Our target is an NlpC/P60 domain-containing protein from Veillonellaceae: MRQMMHRLLVFSLLFSAVVMPAGAYNIGDRGVQVMKIQKQLVKYGYPIGTDGIYGSETARAVQRFQADKGLDIDGIVDSKTYKKLLGSSMPKNEAKRAEKAKSKTVAMKTKYPSSRNYTEYSKIKKFTSHDVIGDRLVSTANKYVGVPYVFGGNTPSGFDCSGFTRYVFSHNGINLPRMADEQYRIGSAVSRSELIPGDLVFFSTYEPGASHAGIYVGDNQFISATSSGGIRVDSMDSGYWASRYVGAKRVR

We start from this 93-residue helical minibinder: DFIEDLTELYEYLKKKGNKKAAKLLKKVAKLLEKRDEGYQEEADEVLEKIIKAVEKDKEALEKVQKLMNAIFPVIKDGKFDEFKDFLKEFLKQ

The predicted pose of the binder on its target:
């Protein structure tokens, strides 16, 4: 009773806020339009929450819908995906933002599932899509575990924290700004619970704000350049990192 | 060499009158001597504060980099026990 009333009150407050829809609907977006998208995905048989928060669950359902409809499988609701999903054109301002947000994300085409495999998924269990770009970002990052920290470093001879993230992303077709705080200002915001591999994670360490950057690798772990340990994997749940967490960004 | 690099940076910072950076360097030494849980992350934070405190002194930055290069294999190989007596004496300064 008390927990359900608390959730209803929080849910009502989220709906009472005037939500200016972002351009493209992607991970990090929220509001009434996101809830409409989620409800349509449920009607198409993708069992997800309809809480008005565009998270990884919603993005995976969008990827499956895109595969079913022969669209680019990027997990982003652009004008084409919106029209296929909701049956109406995206508003002009949102279509403009949708095209801009898609261009900010590396448009890596994924291979479509085979028609045989797709048929078996729809009959037996739900098809699960993976973020191919995120998986490649993590695979690239893992190659450099143990590389030493170098102040101002941006090559495999040695990295600083934002030099490392920039290097990994550039080798996957994504350009990041040089400094960690600048990297924190781009892309789509990602809640802690909606992190997927390849998301940027940010911490406030030696100075206030996003002063340390890393790459989420799953299981509450991230990879970053540390000054005494080089490139290494750390837990976001450790007392040190948990208390300094600032936020996350999806740039893809 | 860890002993040499720590000593040279400390003496340089003292000669330059950079009391803030010298104090931070002693904090790094204390963290490496005690090695309580989380010491690596705390040492990393303090090392980056030193870098900020000497950002306009290219020679200091080079000495900080040499120290970080010396720290890295010592942590990786678990060899700080070899330097515990040195660190205790260094901290008495």
């Amino acid at each position: 009773m008390r927990q359900m009333m608390h959730r209803l009150l929080v849910f009502s407050l989220l709906f009472s806020a005037v939500v200016m829809p972002a351009g493209a609907y992607n991970i990090g977006d929220r509001g009434v339009q996101v809830m409409k998208i989620q409800k349509q995905l449920v009607k198409y048989g993708y069992p997800i929450g309809t809480d008005g928060i565009y998270g990884s669950e919603t993005a995976r359902a969008v990827q499956r819908f895109q595969a079913d409809k022969g669209l680019d499988i990027d997990g982003i609701v652009d004008s084409k995906t919106y029209k296929k999903l909701l049956g109406s054109s995206m508003p002009k301002n949102e279509a403009k933002r949708a095209e801009k947000a898609k261009s900010k994300t590396v448009a890596m085409k994924t291979k479509y599932p085979s028609s045989r495999n797709y048929t078996e998924y729809s009959k037996i269990k739900k098809f699960t899509s993976h973020d191919v770009i995120g998986d490649r970002l993590v695979s690239t990052a893992n190659k450099y575990v143990g590389v030493p920290y170098v102040f101002g470093g941006n090559t495999p001879s040695g990295f600083d924290c934002s030099g490392f993230t920039r290097y990994v992303f550039s080798h996957n077709g994504i350009n990041l700004p040089r400094m960690a705080d600048e990297q924190y200002r781009i892309g789509s915001a990602v809640s802690r619970s909606e992190l997927i591999p390849g998301d940027l994670v940010f911490f406030s360490t030696y100075e206030p704000g996003a002063s340390h950057a890393g790459i989420y690798v799953g299981d509450n772990q991230f990879i970053s350049a540390t000054s005494s340990g080089g490139i290494r994997v750390d837990s976001m749940d450790s007392g040190y990192w948990a208390s300094r967490y600032v936020g996350a960004k999806r740039v893809r | 060499d860890f002993i040499e690099d720590l000593t040279e940076l400390y003496e340089y910072l003292k000669k330059k009158g950079n009391k803030k950076a010298a104090k931070l360097l002693k904090k790094v030494a204390k963290l490496l001597e005690k090695r309580d849980e989380g010491y690596q992350e705390e040492a990393d934070e303090v090392l980056e504060k030193i870098i900020k405190a000497v950002e306009k002194d290219k020679e200091a930055l080079e000495k900080v980099q040499k120290l970080m290069n010396a720290i890295f294999p010592v942590i990786k190989d678990g060899k700080f026990d070899e330097f515990k007596d040195f660190l205790k004496e260094f901290l008495k300064q």

Let's look at the site, where residues numbered above 100 are the target's and the rest are the binder's. The binder's third helix faces Ser227, Ser228, Tyr206 and Tyr240, with acidic side chains meeting Arg232 and Arg244. Its fourth helix lies against the loop carrying Tyr149 and Phe151. Every structure and binding effect we discuss is computed, not measured. We build each design on the best so far, our baseline, and judge it against that.

## Design 1: E41W and L47T

Glu41 pairs with Arg232 and rests against Tyr240 and Trp241, while Leu47 grazes the two serines. Changing both yields a looser predicted binder. Trp41 keeps those aromatic neighbors, but the salt bridge goes and the binder shifts, so the lost charge may matter.

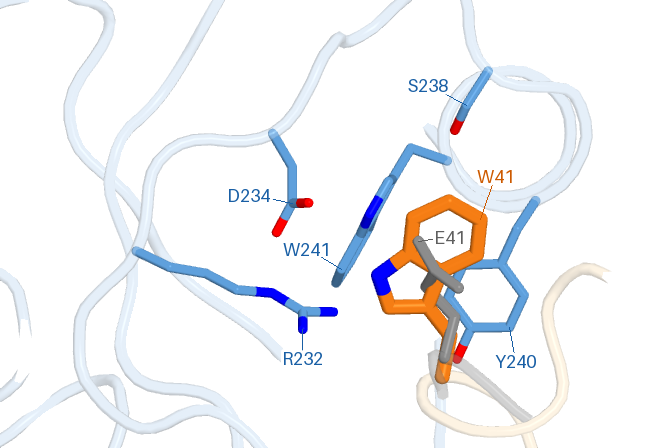
E41W, with the old side chain gray, the new one orange, and target residues including Arg232, Tyr240 and Trp241 blue. In every panel, a dashed line is a polar contact in that particular model; the text counts only contacts that most of the models share.

## Design 2: Q65W

Gln65, in helix 4, hydrogen-bonds to the backbone of Tyr149 and Phe151. We model tryptophan here, and it appears to impair binding severely. No reliable placement emerges, perhaps because the bulky ring cannot reproduce the amide's bonds.

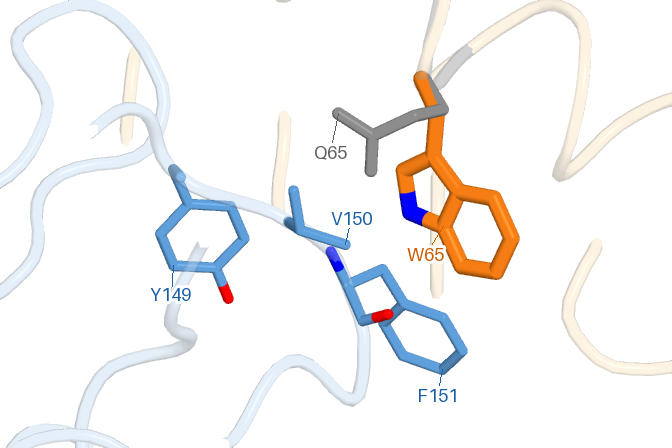
Q65W, laid onto the earlier pose beside Tyr149, Val150 and Phe151.

## Design 3: R35E

Arg35 sits in a loop, without lasting target contact. In silico, reversing its charge should lower affinity sharply. The binder's position becomes uncertain, and the contacts don't tell us why.

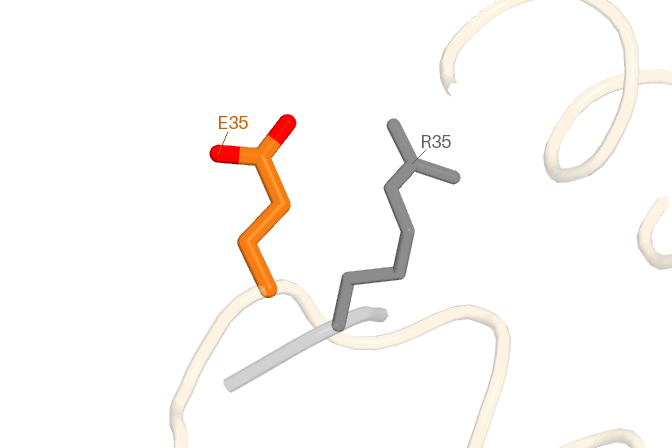
R35E, laid onto the earlier pose, with no target residue close enough to draw.

## Design 4: E48M and F72Q

Glu48 leans on Tyr206, and Phe72 on Gly229. Together, these changes yield a tighter predicted binder, our new baseline. Met48 reaches both Tyr149 and Tyr206, while Gln72 hydrogen-bonds to the backbone of Gly146 and Gly229. Either the added packing or the new bonds could be responsible.

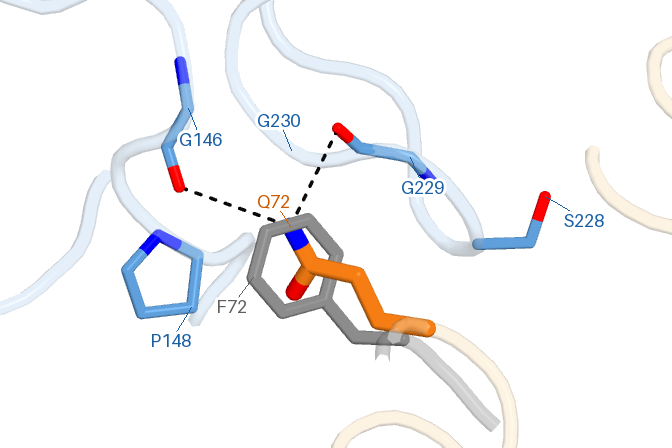
F72Q among Gly146, Pro148, Ser228 and Gly229.

## Design 5: D44Y and M48W

Asp44 bonds to Ser227, Ser228 and Arg232, and Met48 touches its two tyrosines. Modeled with aromatic rings at both positions, the design appears to bind far less well. It finds no convincing pose; crowding and the loss of aspartate's polar network are both plausible causes.

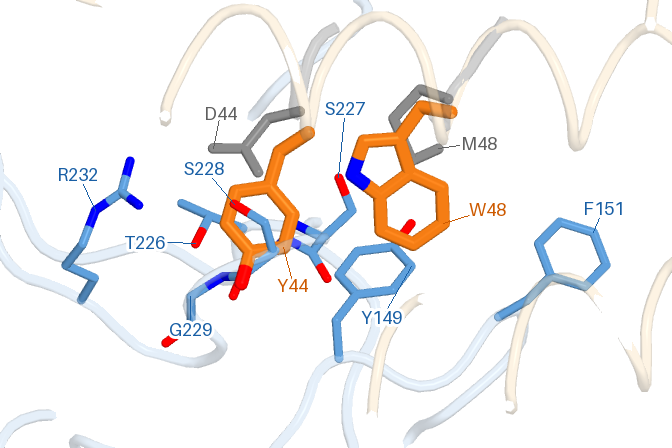
D44Y and M48W, laid onto the earlier pose near Tyr149, Ser227, Ser228 and Arg232.

## Design 6: V46S

Val46 belongs to helix 3 but has no regular target partner. In silico, serine should raise affinity, so we carry it forward. Ser46 has no such partner either, though Arg232 gives up its salt bridge with Asp44 in favor of Glu41. The benefit is presumably indirect.

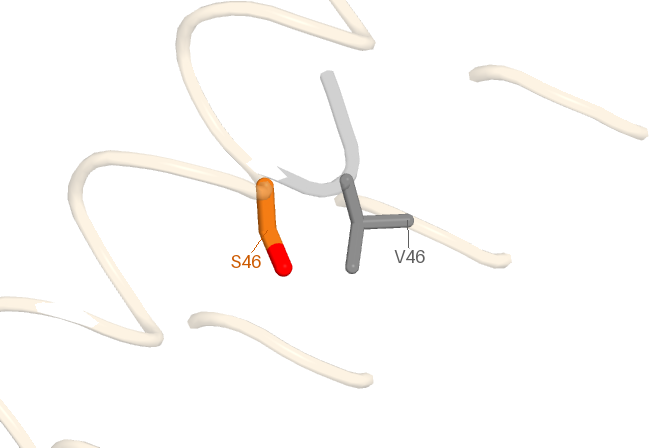
V46S, with no target residue within drawing range.

## Design 7: G38N and F80L

Neither Gly38, in a loop, nor Phe80, in helix 5, consistently touches the target. Replacing them yields a tighter predicted binder, and both changes join the baseline. Asn38 now meets Tyr240, and Gln40 gains a hydrogen bond to Ser228. Leu80 stays off the interface, which makes Asn38 the easier explanation, though we cannot separate them.

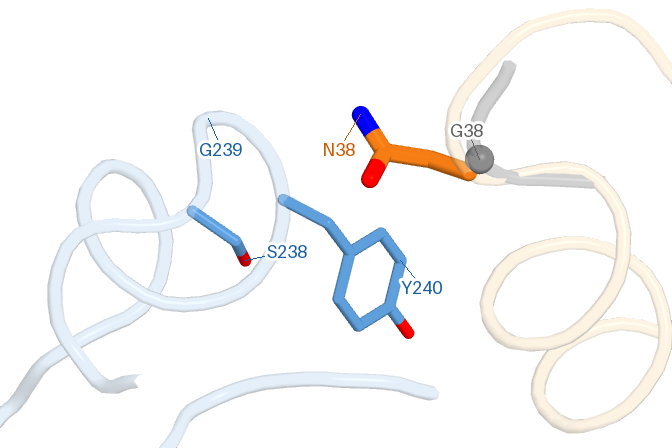
G38N beside Ser238, Gly239 and Tyr240.

## Design 8: M68R

Met68 nestles against Tyr149 and Ser227 from helix 4. Here we model arginine, which appears to impair binding greatly. We get no trustworthy complex, possibly because a charge is costly to bury where methionine fits.

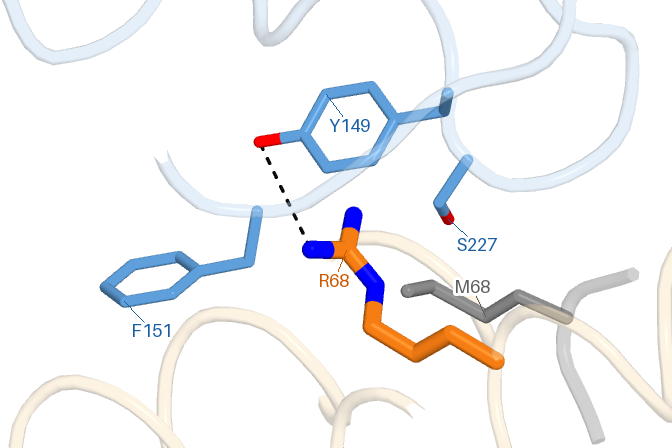
M68R near Tyr149, Phe151 and Ser227.

## Design 9: E45Q

Glu45 forms a salt bridge with Arg244, hydrogen-bonds to Tyr240, and touches Thr205 and Tyr206. In silico, glutamine should lower affinity substantially. Gln45 engages only Tyr206, and Gln40 and Glu41 lose their bonds to Arg232. Since the side chain's size hardly changes, the missing charge is the likely cause.

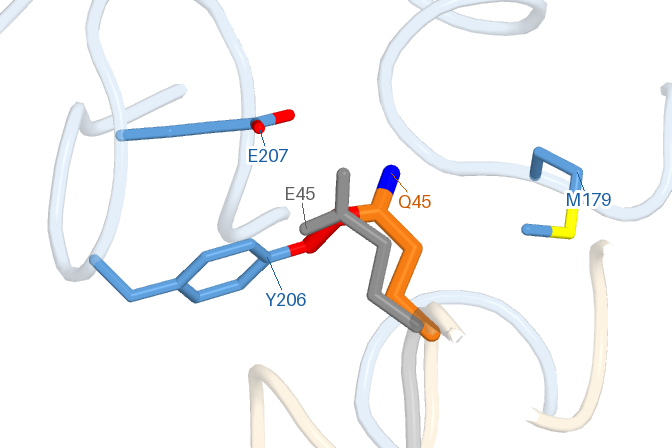
E45Q near Met179, Tyr206 and Glu207, with the old binder laid onto the new pose.

## Design 10: Q72S

Gln72, remember, bonds to the backbone of Gly146 and Gly229. Serine yields a binder predicted to be roughly equivalent, and we keep glutamine. Ser72 bonds to the backbone of Ser228 instead, which may compensate, although Ile71 loses touch with that residue.

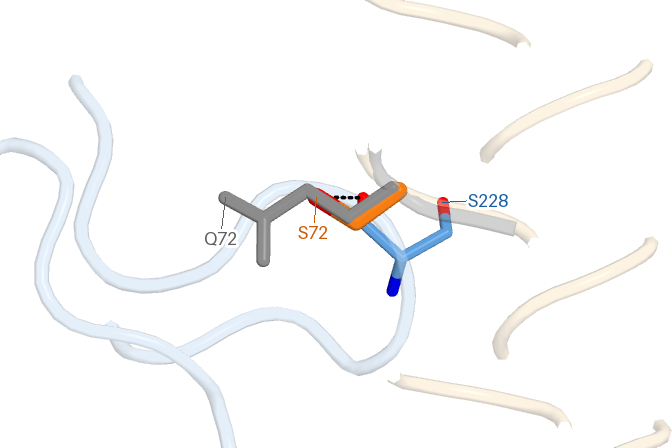
Q72S beside Ser228, with the old binder laid onto the new pose.

## Design 11: E45N and L61Y

Glu45 holds Arg244 and Tyr240, while Leu61 rests on Phe151. Modeled together, the changes appear to impair binding badly. Asn45 and Tyr61 bond to the backbone of Tyr206 and Phe151, respectively. Those bonds probably cannot replace the lost salt bridge, and tyrosine may carry its own cost.

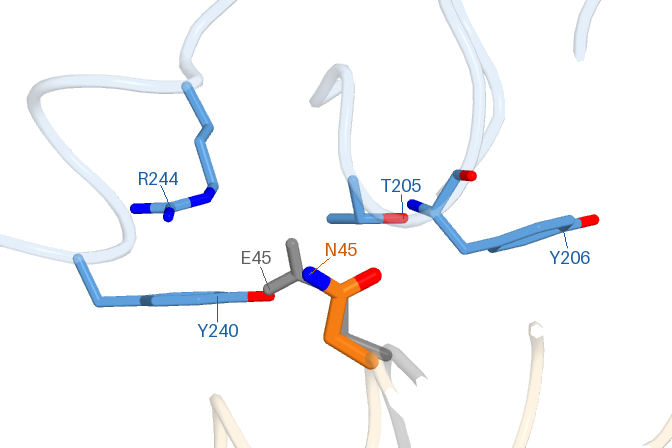
E45N among Thr205, Tyr206, Tyr240 and Arg244.

## Design 12: E45R and Q72R

Now we replace both Glu45, the partner of Arg244, and Gln72, the partner of two glycines. In silico, affinity should fall steeply. The binder docks differently, with Arg45 pairing with Asp181 and Glu207, and Arg72 touching Val150. Repulsion from Arg244 could help drive that move.

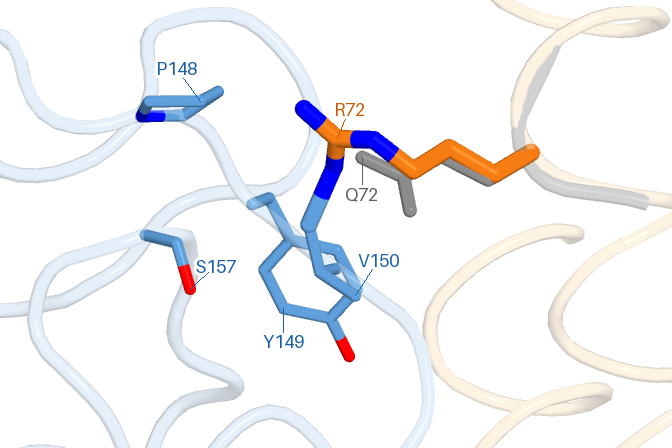
Q72R near Pro148, Tyr149 and Val150, with the old binder laid onto the new pose.

## Design 13: K49I

Lys49 lies against Tyr206. Isoleucine yields about the same predicted binding, so the baseline stands. Ile49 keeps that contact and Lys52 joins in, suggesting that the ring needs only some hydrocarbon from position 49.

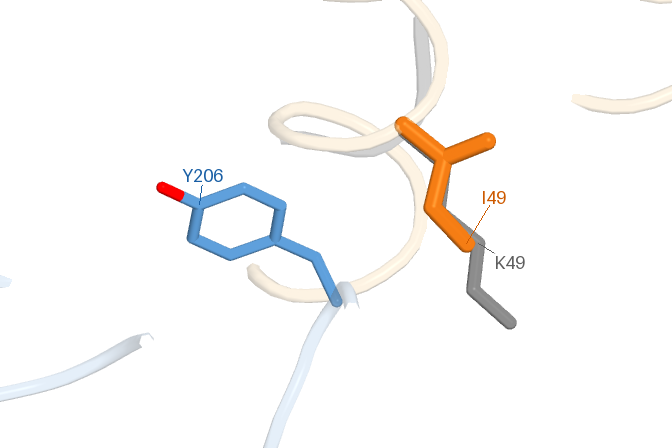
K49I beside Tyr206.

## Design 14: L61Y and I71M

In helix 4, Leu61 contacts Phe151 and Ile71 contacts Ser228. We model both changes, and binding appears much weaker. Tyr61 stays on Phe151, but Met71 only brushes Ser228, and Gln40 loses its bond there. Looser contact at that serine, or extra bulk at 61, might explain it.

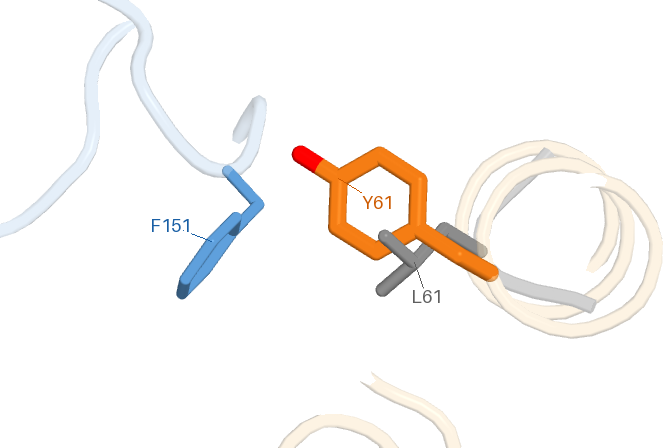
L61Y beside Phe151.

## Design 15: K52Q and Q65I

Lys52 forms a salt bridge with Glu207, and Gln65 holds the backbone of Tyr149 and Phe151. In silico, this pair should lower affinity. Gln52 hydrogen-bonds to Glu207, Ile65 touches Phe151, and the binder shifts, taking Leu61 off that ring. Isoleucine's side chain cannot hydrogen-bond, which probably contributes.

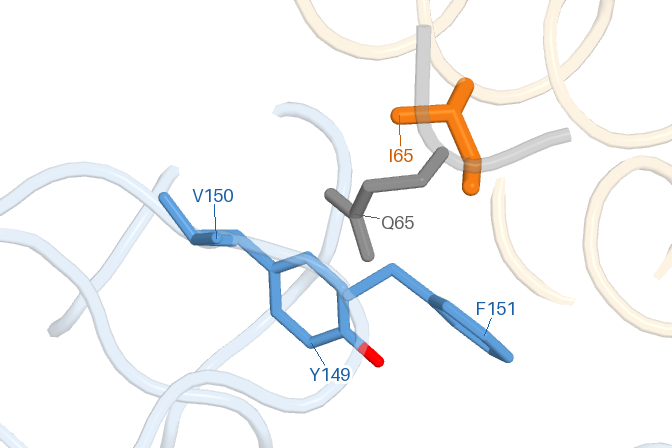
Q65I alongside Tyr149, Val150 and Phe151.

## Design 16: K34E and M48Q

Lys34, in helix 2, is off the interface, while Met48 contacts Tyr149 and Tyr206. These changes yield a binder predicted to roughly match the baseline, which we retain. Gln48 touches both rings and hydrogen-bonds to Tyr149 and Ser227, perhaps offsetting the bonds Asp44 loses to Ser227.

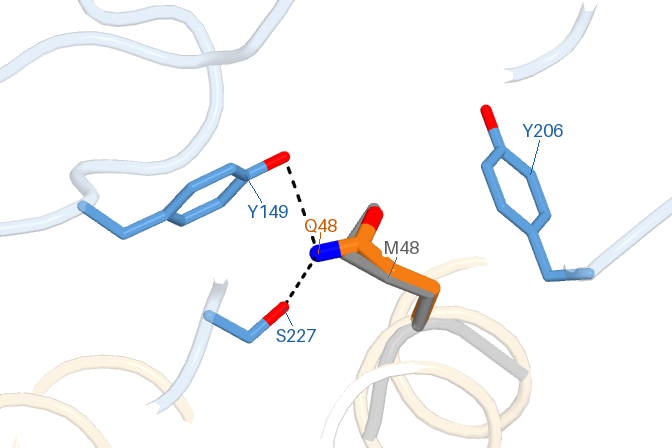
M48Q among Tyr149, Tyr206 and Ser227.

## Design 17: T7S and E45A

Thr7, in helix 1, has no stable target contact, whereas Glu45 bonds to Arg244 and Tyr240. We model smaller residues at both, and they appear to impair binding heavily. Ala45 touches only Tyr206 and Ser7 remains uninvolved, so we again suspect the missing carboxylate.

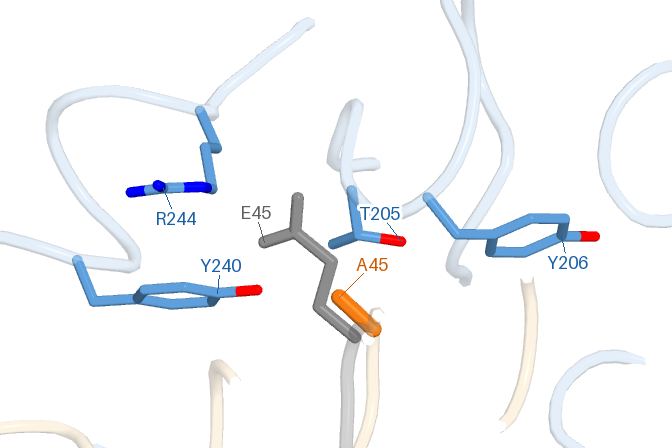
E45A among Thr205, Tyr206, Tyr240 and Arg244.

## What this target wants

Our best design carries G38N, V46S, E48M, F72Q and F80L, with a confidently modeled interface and far better predicted binding than the start: DFIEDLTELYEYLKKKGNKKAAKLLKKVAKLLEKRDENYQEEADESLMKIIKAVEKDKEALEKVQKLMNAIQPVIKDGKLDEFKDFLKEFLKQ

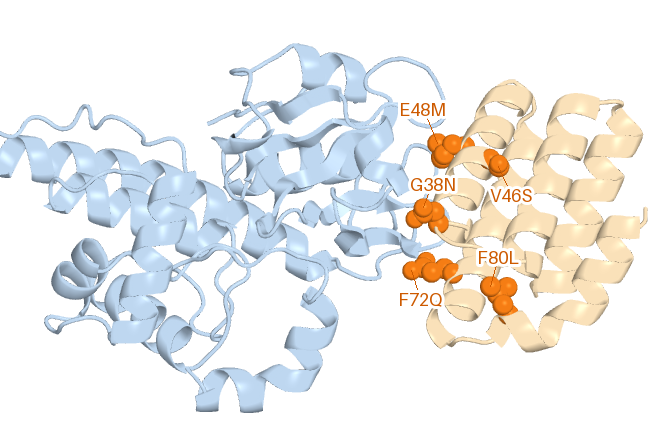
The final complex, with the target pale blue, the binder pale orange, and side chains that differ from the start as orange spheres.

So what do the predictions favor? First, they favor an acidic face on helix 3. Glu45 opposite Arg244 is the clearest case, since every design replacing it fares far worse. Glu41 at Arg232 and Asp44 at the serines also look valuable, though we only see them changed alongside other residues.

Second, they favor moderately sized nonpolar side chains against the aromatic loop, Leu61 on Phe151 and Met68 on Tyr149, with Gln65 bonding to its backbone. There is more freedom nearby: methionine or glutamine at 48, lysine or isoleucine at 49, and glutamine or serine at 72. Asn38 extends the interface onto Tyr240.

Finally, they discourage removing the charge at 45, putting arginine at 68, and introducing large aromatic rings at the interface positions tried. And as Arg35 and Ser46 remind us, even residues without direct target contacts can move predicted binding in either direction.